Swapping side chains on a nanobody against a VRR-NUC domain protein

The target is a VRR-NUC domain-containing protein, shown here as what may be a single domain of it.

Target sequence: MATKEGRVQKYAKERFEALGGLVRKLSYEGRSGAPDLLVILPRGVIWFVEVKKDENTKPDPHQLREHERFRKRGANVFVVGSFKQVDKLIEHYYI

Starting nanobody, numbered straight along the chain like the target: QVQLQESGGGLVQPGGSLRLSCAASGTILSRFANGWYRQAPGKERELVASISSKGSTQYAESVEGRFTISRDNVKNTLYLQMNSLKPEDTAMYYCRDYRSQSWGQGTQVTVSS

Here is the predicted structure of the unmutated complex.
């Protein structure tokens, strides 16, 4: 049985691909804190997406620090923990 | 060249109100989502409120019912009306345009007696 986080990640991937997006799992060599997904959407939109098992699970402090480093340099970093949050992300920030 | 210029911050007593503005040039705010973030000393920048291209809004739990995000598409300006201010709202407030991936320089809000 797939984990709760794994189900959210699969749903996110499917929704982003339906928009014409390219989705890649992201990891660092020898470093932690990378967002889970690199998402390249049409019109050159690039998102970094952190996936959690539910809406109440927050990124750990190391992840939050890395997200801030990304945002400070103009990158878009989002956190999702449910199918509903994935849908809201797309509707609110893309469409 | 995209520029976001925040204003309207200041020193206010608890319970007071402030209205923040973010005037944009080089981008059209209504074409994508925009947001207000804040950063208190020693903390990470956090999303306070956001507004979609279609005008729907979202708020952090800590500010819902007290803050209102809005956008004037004619003036190309984003607003944050902050009511019932608390010391915990003390932070540098930043404007965000998700289309251009731009930040403003920030405006300081200080809530103290």
């Amino acid at each position: 049985m797939a984990t709760k986080e794994g189900r959210v990640q699969k749903y996110a991937k499917e929704r982003f691909e339906a928009l014409g997006g390219l989705v890649r799992k992201l990891s660092y060599e020898g470093r932690s804190g990378a967002p889970d997904l690199l998402v390249i959407l049409p019109r050159g939109v690039i998102w970094f997406v952190e996936v959690k098992k539910d809406e109440n699970t927050k990124p750990d402090p190391h992840q939050l620090r890395e997200h801030e480093r990304f945002r400070k340099r103009g990158a878009n970093v989002f956190v999702v923990g449910s199918f509903k949050q994935v849908d809201k992300l797309i509707e609110h920030y893309y469409i | 060249q995209v520029q976001l210029q925040e204003s309207g911050g200041g020193l206010v007593q608890p319970g007071g109100s402030l209205r923040l503005s973010c005037a944009a040039s080089g981008t059209i705010l209504s074409r994508f989502a925009n947001g207000w973030y804040r950063q208190a000393p020693g903390k990470e920048r956090e999303l306070v409120a956001s507004i979609s291209s279609k005008g729907s809004t979202q708020y952090a739990e800590s500010v819902e019912g007290r803050f209102t995000i809005s956008r004037d598409n004619v003036k190309n300006t984003l607003y944050l009306q902050m009511n019932s201010l608390k010391p915990e709202d003390t932070a540098m407030y930043y404007c965000r345009d998700y289309r251009s991936q731009s930040w403003g320089q920030g405006t300081q809000v200080t809530v103290s007696s």

All structures here are modelled, and every gain, loss or tie in binding is a computational estimate, not a measurement.

1. Problem: The first candidate makes two swaps in the starting binder, F32G in the first binding loop (CDR1) and S56D in the second (CDR2). F32 is large and aromatic, and S56 is small and polar. The model doesn't settle on where the starting binder sits, so neither has a known partner on the target. Pick the right word for the F32G, S56D variant's predicted binding: stronger or weaker?
Solution: Weaker, by prediction. The baseline stays as it was. The new pose is just as uncertain, so there are no contacts to explain the loss.

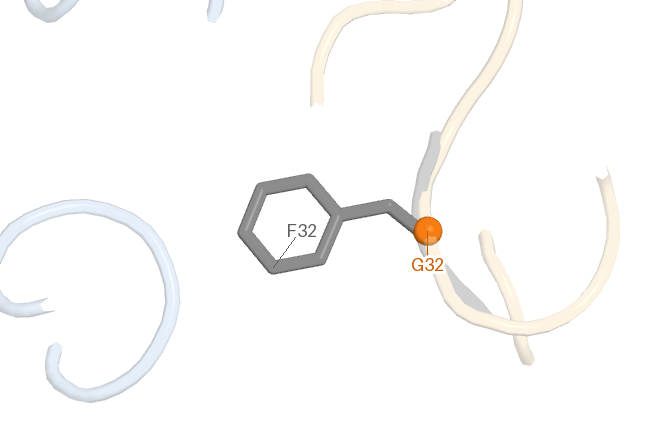
Close-up of F32G, with the old side chain in gray and the new one in orange; target residues would be blue, but none is close enough to be drawn. Dashes in these pictures mark polar contacts in a single prediction; the text follows the consensus of the predictions, so the two can differ.

2. Problem: This candidate pairs R31I in CDR1 with S56D in CDR2. R31I trades a positive charge for a greasy side chain, while S56D adds a negative charge. The baseline's pose is still unsettled, so what R31 and S56 touch is unknown. How would R31I and S56D change the binder's predicted engagement with the target?
Solution: They are expected to weaken it, and the baseline is unchanged. No reliable pose emerges for I31 or D56, so the cause stays open, as does each swap's share.

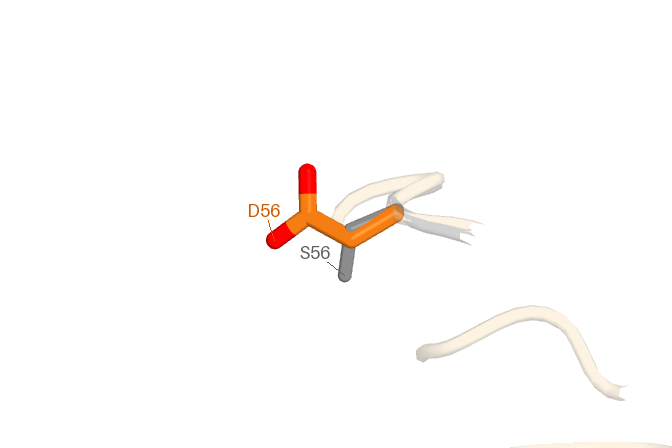
Close-up of S56D, with no target residue close enough to be drawn.

3. Problem: Attention moves to the third binding loop (CDR3), with Y98F and S100T. Y98F removes a hydroxyl but keeps the aromatic ring, and S100T adds a methyl group. Neither old residue has a contact that can be trusted yet. Do Y98F and S100T strengthen or weaken the modelled complex with the target?
Solution: They weaken it, according to the prediction, so the baseline holds. The new pose is no clearer than the old one, and the contacts can't say which swap matters.

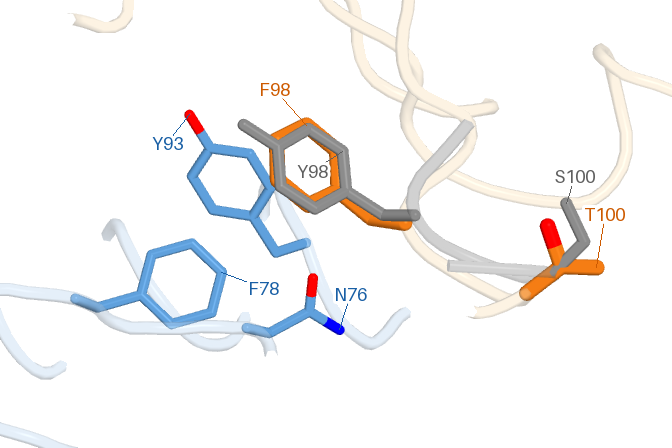
Close-up of Y98F and S100T, with target residues N76, F78 and Y93.

4. Problem: Here Y98F returns, this time beside S56T in CDR2. S56T is a mild change that keeps the hydroxyl and adds a methyl. As before, the baseline offers no dependable contacts for either position. Give a verdict on S56T with Y98F: tighter, looser, or same predicted binding?
Solution: Looser, the model suggests, and the baseline is kept. Y98F has now been in two losing pairs, but never alone, so it can't be blamed with certainty. The pose remains unresolved.

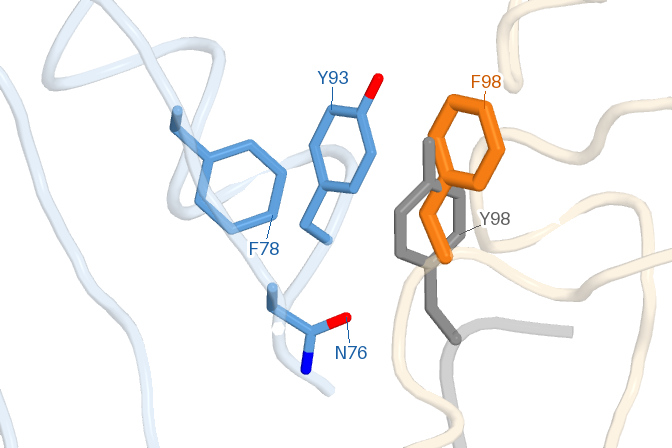
Close-up of Y98F, with target residues N76, F78 and Y93.

5. Problem: Both swaps now fall in CDR2. G55D gives a bare glycine a negative charge, and Q58I replaces a polar side chain with a greasy one. The baseline still lacks a settled pose, so the old contacts are unknown. In terms of predicted binding, is the G55D, Q58I variant an improvement or a regression over the running best?
Solution: An improvement, and a large one by prediction. Both swaps join the baseline. I58 now lies against the target's K88 and H92, while D55 has no lasting contact. The greasy surface of I58 probably helps, though the pair was never split.

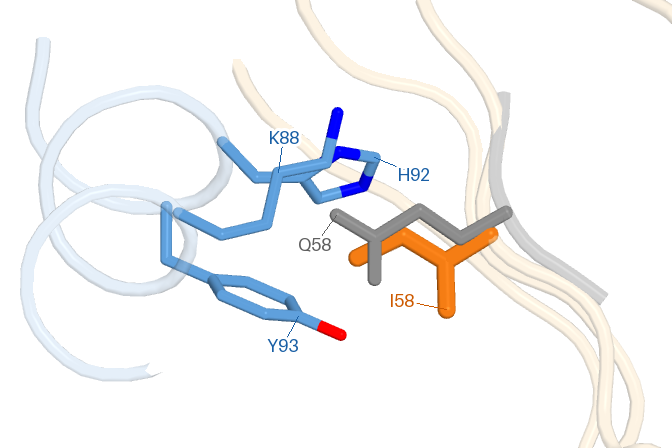
Close-up of Q58I, with target residues K88, H92 and Y93.

6. Problem: With a pose to read, the next candidate makes S52T and S56N in CDR2. In the baseline, S52 rests against the target's H92, and S56 hydrogen-bonds to the same histidine. Pick the right word for the S52T, S56N variant's predicted binding: stronger or weaker?
Solution: Weaker, and by a wide margin in the model. The baseline stays. The predicted pose becomes unreliable, so the contacts with H92 can no longer be counted on. The extra bulk of T52 may crowd a spot that suits serine, but N56 could equally be at fault.

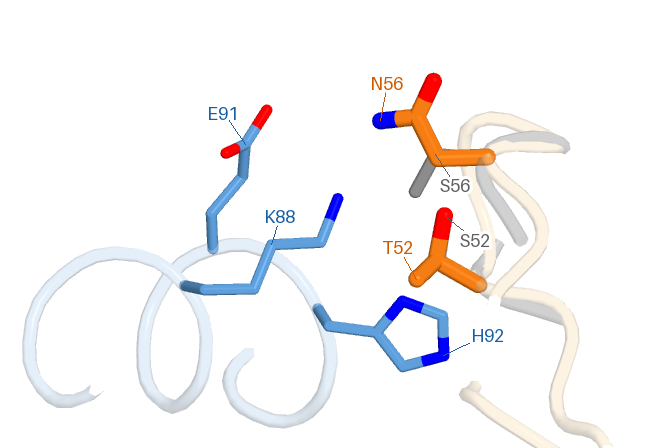
Close-up of S52T and S56N, with target residues K88, E91 and H92.

7. Problem: This candidate combines I58S in CDR2 with Y98R in CDR3. I58 sits against the target's K88 and H92, and Y98 stacks up against F78 and Y93. How would I58S and Y98R change the binder's predicted engagement with the target?
Solution: They are predicted to weaken it severely, so the baseline is retained. Neither new residue has a trustworthy position. A likely reason is that both swaps give up greasy or aromatic surface for polar or charged groups.

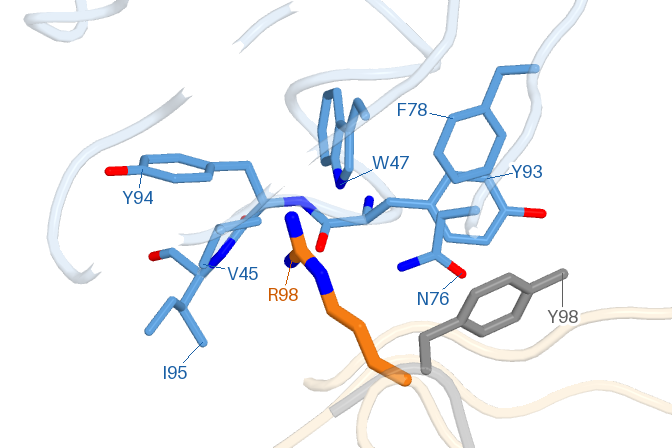
Close-up of Y98R, with target residues V45, W47, N76, F78, Y93, Y94 and I95.

8. Problem: F32V in CDR1 is joined by Y98T in CDR3. F32 leans on the target's I95, while Y98 covers F78 and Y93. Both swaps replace an aromatic side chain with a smaller one. Do F32V and Y98T strengthen or weaken the modelled complex with the target?
Solution: They weaken it greatly, by prediction, and the baseline doesn't move. The pose is lost. The missing ring at position 98 is a plausible cause, since threonine offers much less surface to F78 and Y93. The part played by V32 is unclear.

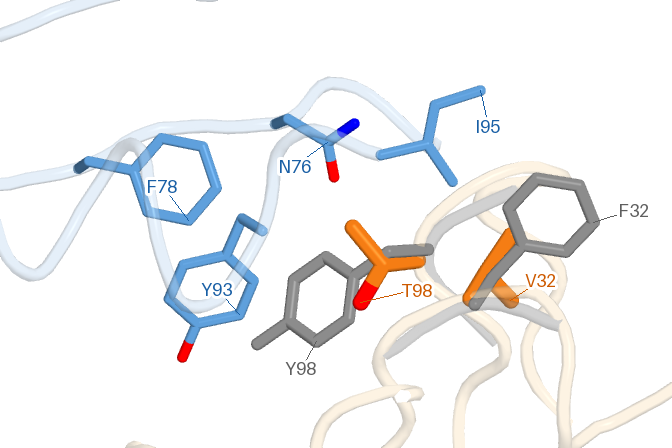
Close-up of F32V and Y98T, with target residues N76, F78, Y93 and I95.

9. Problem: Two neighbors in CDR2 change together, S56R and T57H. S56 hydrogen-bonds to the target's H92, and T57 only grazes K88 and H92. Give a verdict on S56R with T57H: tighter, looser, or same predicted binding?
Solution: Much looser, in the model's estimate, so the baseline stands. No firm pose survives. R56 would bring a positive charge near the positively charged K88, which may repel it, though H57 changes at the same time.

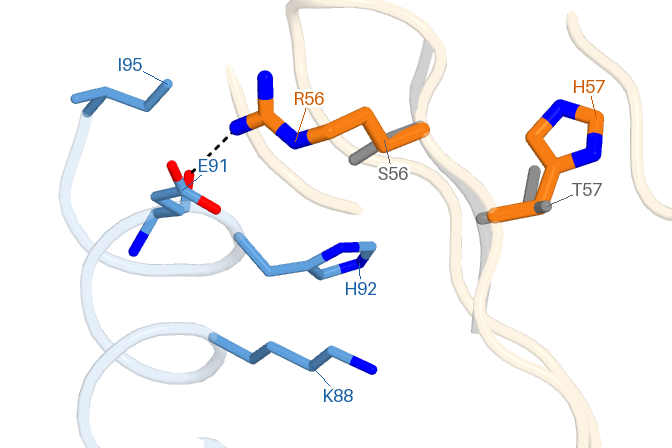
Close-up of S56R and T57H, with target residues K88, E91, H92 and I95.

10. Problem: The pair from the first candidate, F32G and S56D, is tried again, now on a baseline that carries D55 and I58. F32 packs against the target's I95, and S56 hydrogen-bonds to H92. In terms of predicted binding, is the F32G, S56D variant an improvement or a regression over the running best?
Solution: An improvement, by prediction, and both swaps are carried forward. The contacts don't explain it: G32 only brushes I95, and D56 sits near E91, another negative charge. The same pair lost on the starting binder, so its value seems to depend on the rest of the sequence.

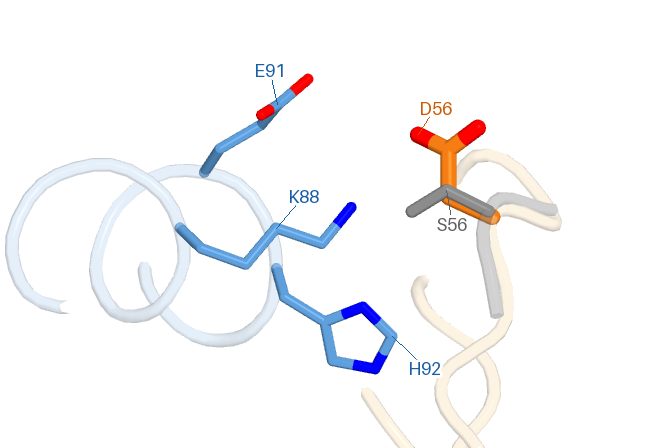
Close-up of S56D, with target residues K88, E91 and H92.

11. Problem: I51L in CDR2 comes with R96G in CDR3. I51 makes only slight contact with the target's H92. R96 does far more: its side chain hydrogen-bonds to the backbone of G74 and A75 and to N76, and it packs against G74. Pick the right word for the I51L, R96G variant's predicted binding: stronger or weaker?
Solution: Weaker, with a large predicted drop, and the baseline is kept. The pose falls apart in the model. Glycine has no side chain to make R96's hydrogen bonds, which is the likelier cause, though I51L isn't cleared.

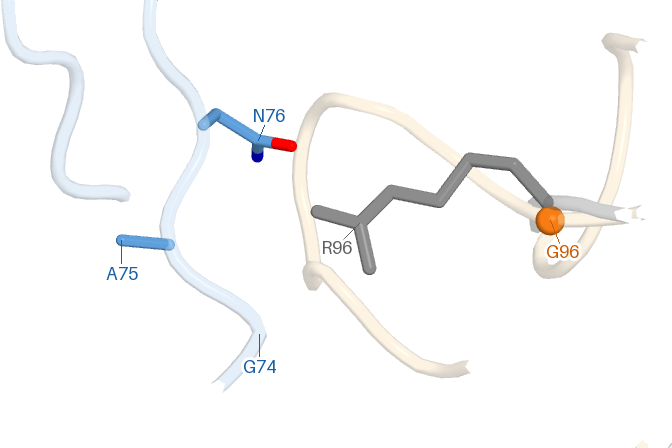
Close-up of R96G, with target residues G74, A75 and N76.

12. Problem: This candidate trims A33 to glycine in CDR1 and swaps Y98 for leucine in CDR3. In the baseline, A33 touches the target's Y93, and Y98 covers F78 and Y93. How would A33G and Y98L change the binder's predicted engagement with the target?
Solution: They are expected to weaken it heavily, leaving the baseline in place. Neither residue keeps a dependable contact. Leucine is greasy but has no aromatic ring, which hints that greasiness alone isn't enough at position 98. A33G may contribute too.

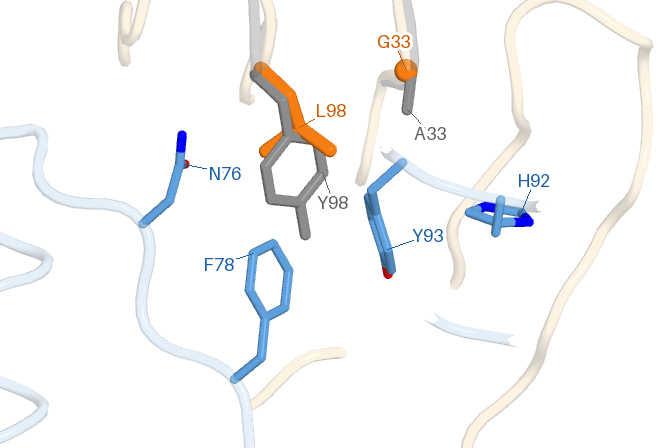
Close-up of A33G and Y98L, with target residues N76, F78, H92 and Y93.

13. Problem: Next come I28D in CDR1 and S100T in CDR3. Neither I28 nor S100 holds a steady contact with the target, so both swaps sit outside the direct interface. Do I28D and S100T strengthen or weaken the modelled complex with the target?
Solution: They strengthen it, by prediction, and both enter the baseline. D28 and T100 still touch nothing steadily. Elsewhere, the backbone of Y98 gains a hydrogen bond to the target's N76. Any benefit is therefore probably indirect, and the contacts don't show which swap supplies it.

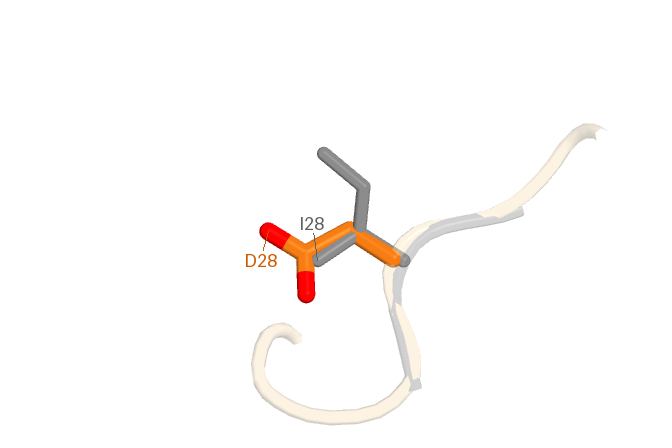
Close-up of I28D, with no target residue close enough to be drawn.

14. Problem: D56R in CDR2 reverses a charge, and R96H in CDR3 shortens a long side chain. D56 now forms a salt bridge with the target's K88 and a hydrogen bond to H92. R96 still hydrogen-bonds to N76 and to the backbone of G74 and A75, and packs on G74. Give a verdict on D56R with R96H: tighter, looser, or same predicted binding?
Solution: Far looser, the prediction says, and the baseline remains. The pose is no longer dependable. R56 would set a positive charge against K88 where an attraction had been, a probable cause, but the loss of R96 may matter as much.

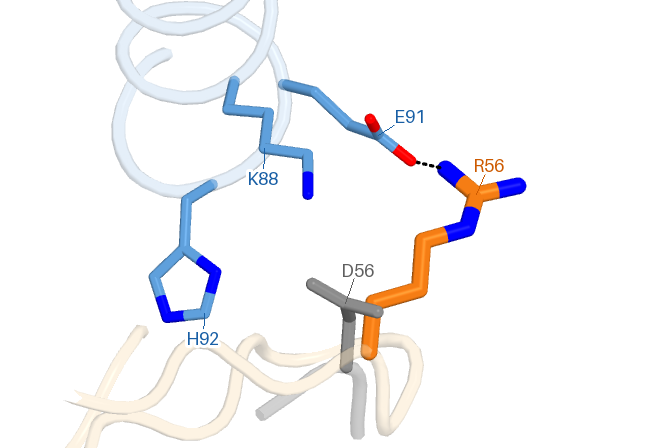
Close-up of D56R, with target residues K88, E91 and H92.

15. Problem: Two CDR2 serines change, S50A and S52M. S50 both hydrogen-bonds to and packs against the target's H92 and Y93, and S52 lies against H92. In terms of predicted binding, is the S50A, S52M variant an improvement or a regression over the running best?
Solution: A regression, and a steep one in the model, so the baseline is unchanged. The binder loses its clear placement. Alanine has no hydroxyl to hydrogen-bond with, and methionine is much bulkier than serine; either could be responsible.

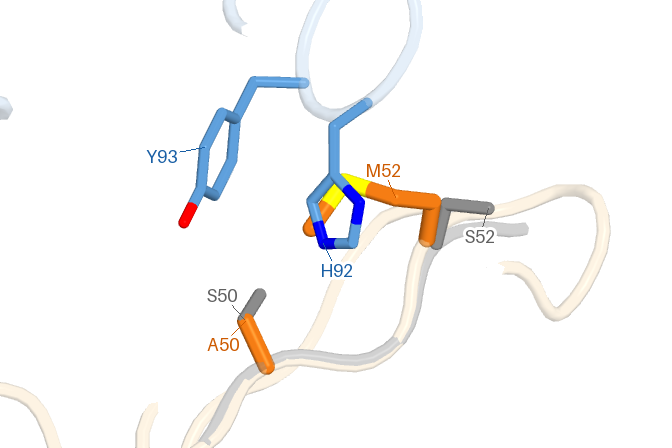
Close-up of S50A and S52M, with target residues H92 and Y93.

16. Problem: I51S and T57L swap character within CDR2, one greasy residue turning polar and one polar residue turning greasy. Both old residues touch the target lightly, I51 at H92 and T57 at K88 and H92. Pick the right word for the I51S, T57L variant's predicted binding: stronger or weaker?
Solution: Weaker, again by a large predicted margin. The baseline holds, and the new pose can't be trusted. Such light contacts don't account for so big a loss, so these residues may matter more to the shape of the loop than to the target directly.

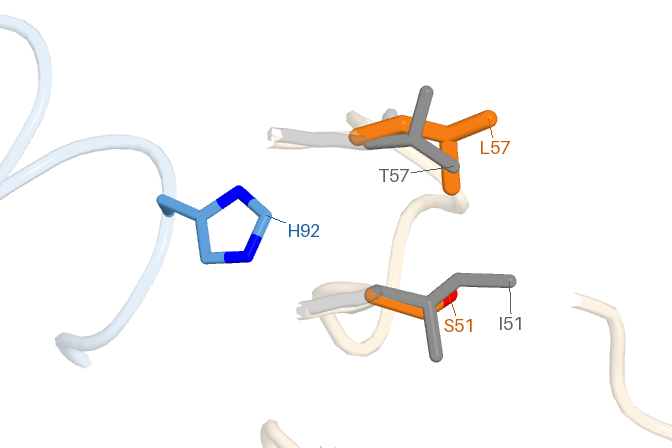
Close-up of I51S and T57L, with target residue H92.

17. Problem: G32V in CDR1 is paired with S50T in CDR2. G32 barely reaches the target's I95, whereas S50 hydrogen-bonds to and packs against H92 and Y93. How would G32V and S50T change the binder's predicted engagement with the target?
Solution: They are predicted to weaken it sharply, and the baseline is kept. The model gives no firm pose. Threonine keeps serine's hydroxyl, so its added bulk may be the trouble at position 50, but V32 could share the blame.

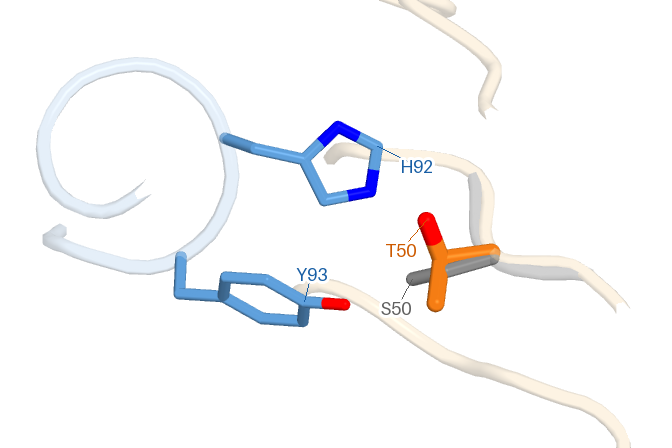
Close-up of S50T, with target residues H92 and Y93.

18. Problem: I58H in CDR2 goes with Y98T in CDR3. I58 packs on the target's K88 and H92. Y98 covers F78 and Y93, and its backbone hydrogen-bonds to N76. Do I58H and Y98T strengthen or weaken the modelled complex with the target?
Solution: They weaken it badly, by prediction, so the baseline stands. No reliable placement is left. Both swaps probably cost greasy or aromatic contact, since histidine is more polar than isoleucine and threonine has no ring.

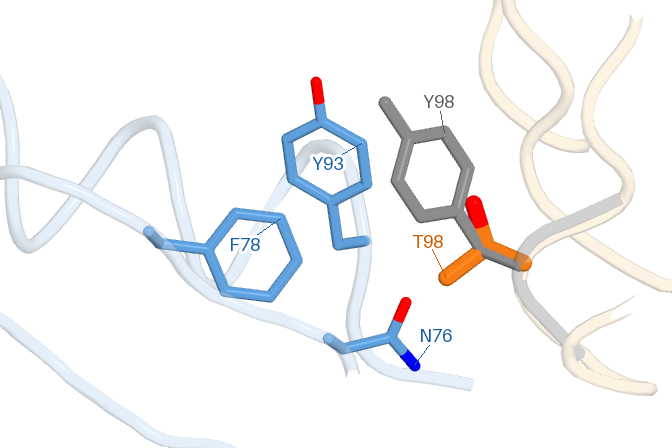
Close-up of Y98T, with target residues N76, F78 and Y93.

The best design overall is candidate 13, which carries I28D, F32G, G55D, S56D, Q58I and S100T. Its binding is predicted to be far stronger than the starting binder's, and its modelled pose is a confident one.

Final binder sequence: QVQLQESGGGLVQPGGSLRLSCAASGTDLSRGANGWYRQAPGKERELVASISSKDDTIYAESVEGRFTISRDNVKNTLYLQMNSLKPEDTAMYYCRDYRTQSWGQGTQVTVSS

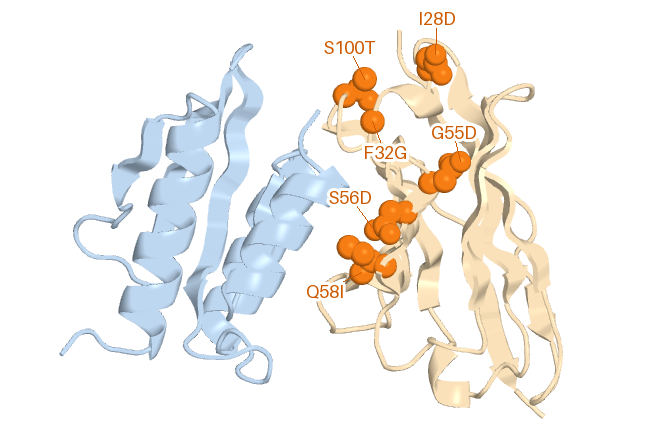
The whole final complex, with the target in pale blue, the binder in pale orange, and the side chains that differ from the start as orange spheres.

What this target wants from a binder

The predictions favor a binder that grips the helix residues K88, H92 and Y93 and the nearby stretch from G74 to F78. Every candidate changed two residues at once, so each lesson about a single position is tentative.

In CDR2, the predictions favor small serines at 50 and 52, facing H92 and Y93; alanine or threonine at 50, and threonine or methionine at 52, all appear in losing pairs. Position 58 suits a greasy isoleucine against K88 and H92, not serine or histidine. Position 56 suits aspartate, which can pair with K88, but only in the later baselines, as S56D lost twice on the starting binder. Arginine there lost both times.

In CDR3, Y98 looks best left alone: phenylalanine, arginine, threonine and leucine all came in losing pairs. R96 should stay long and able to hydrogen-bond, since glycine and histidine both went with large losses. R99 and Q101 add contacts with I95 and G74, though neither was tested.

In CDR1, A33 fits against Y93. Glycine at 32 is acceptable in the final setting, while valine lost in both of its pairs.

The framework helps too. Q39, E44 and R45 meet the helix around E68, where R45 forms a salt bridge, and W103 rests on R71. None of these was varied, so keeping them is the cautious choice.

Above all, avoid putting positive charge beside K88, bulk at the CDR2 serines, or a side chain without a ring at 98. And retest swaps as the baseline changes: F32G with S56D was predicted to hurt at first and to help later.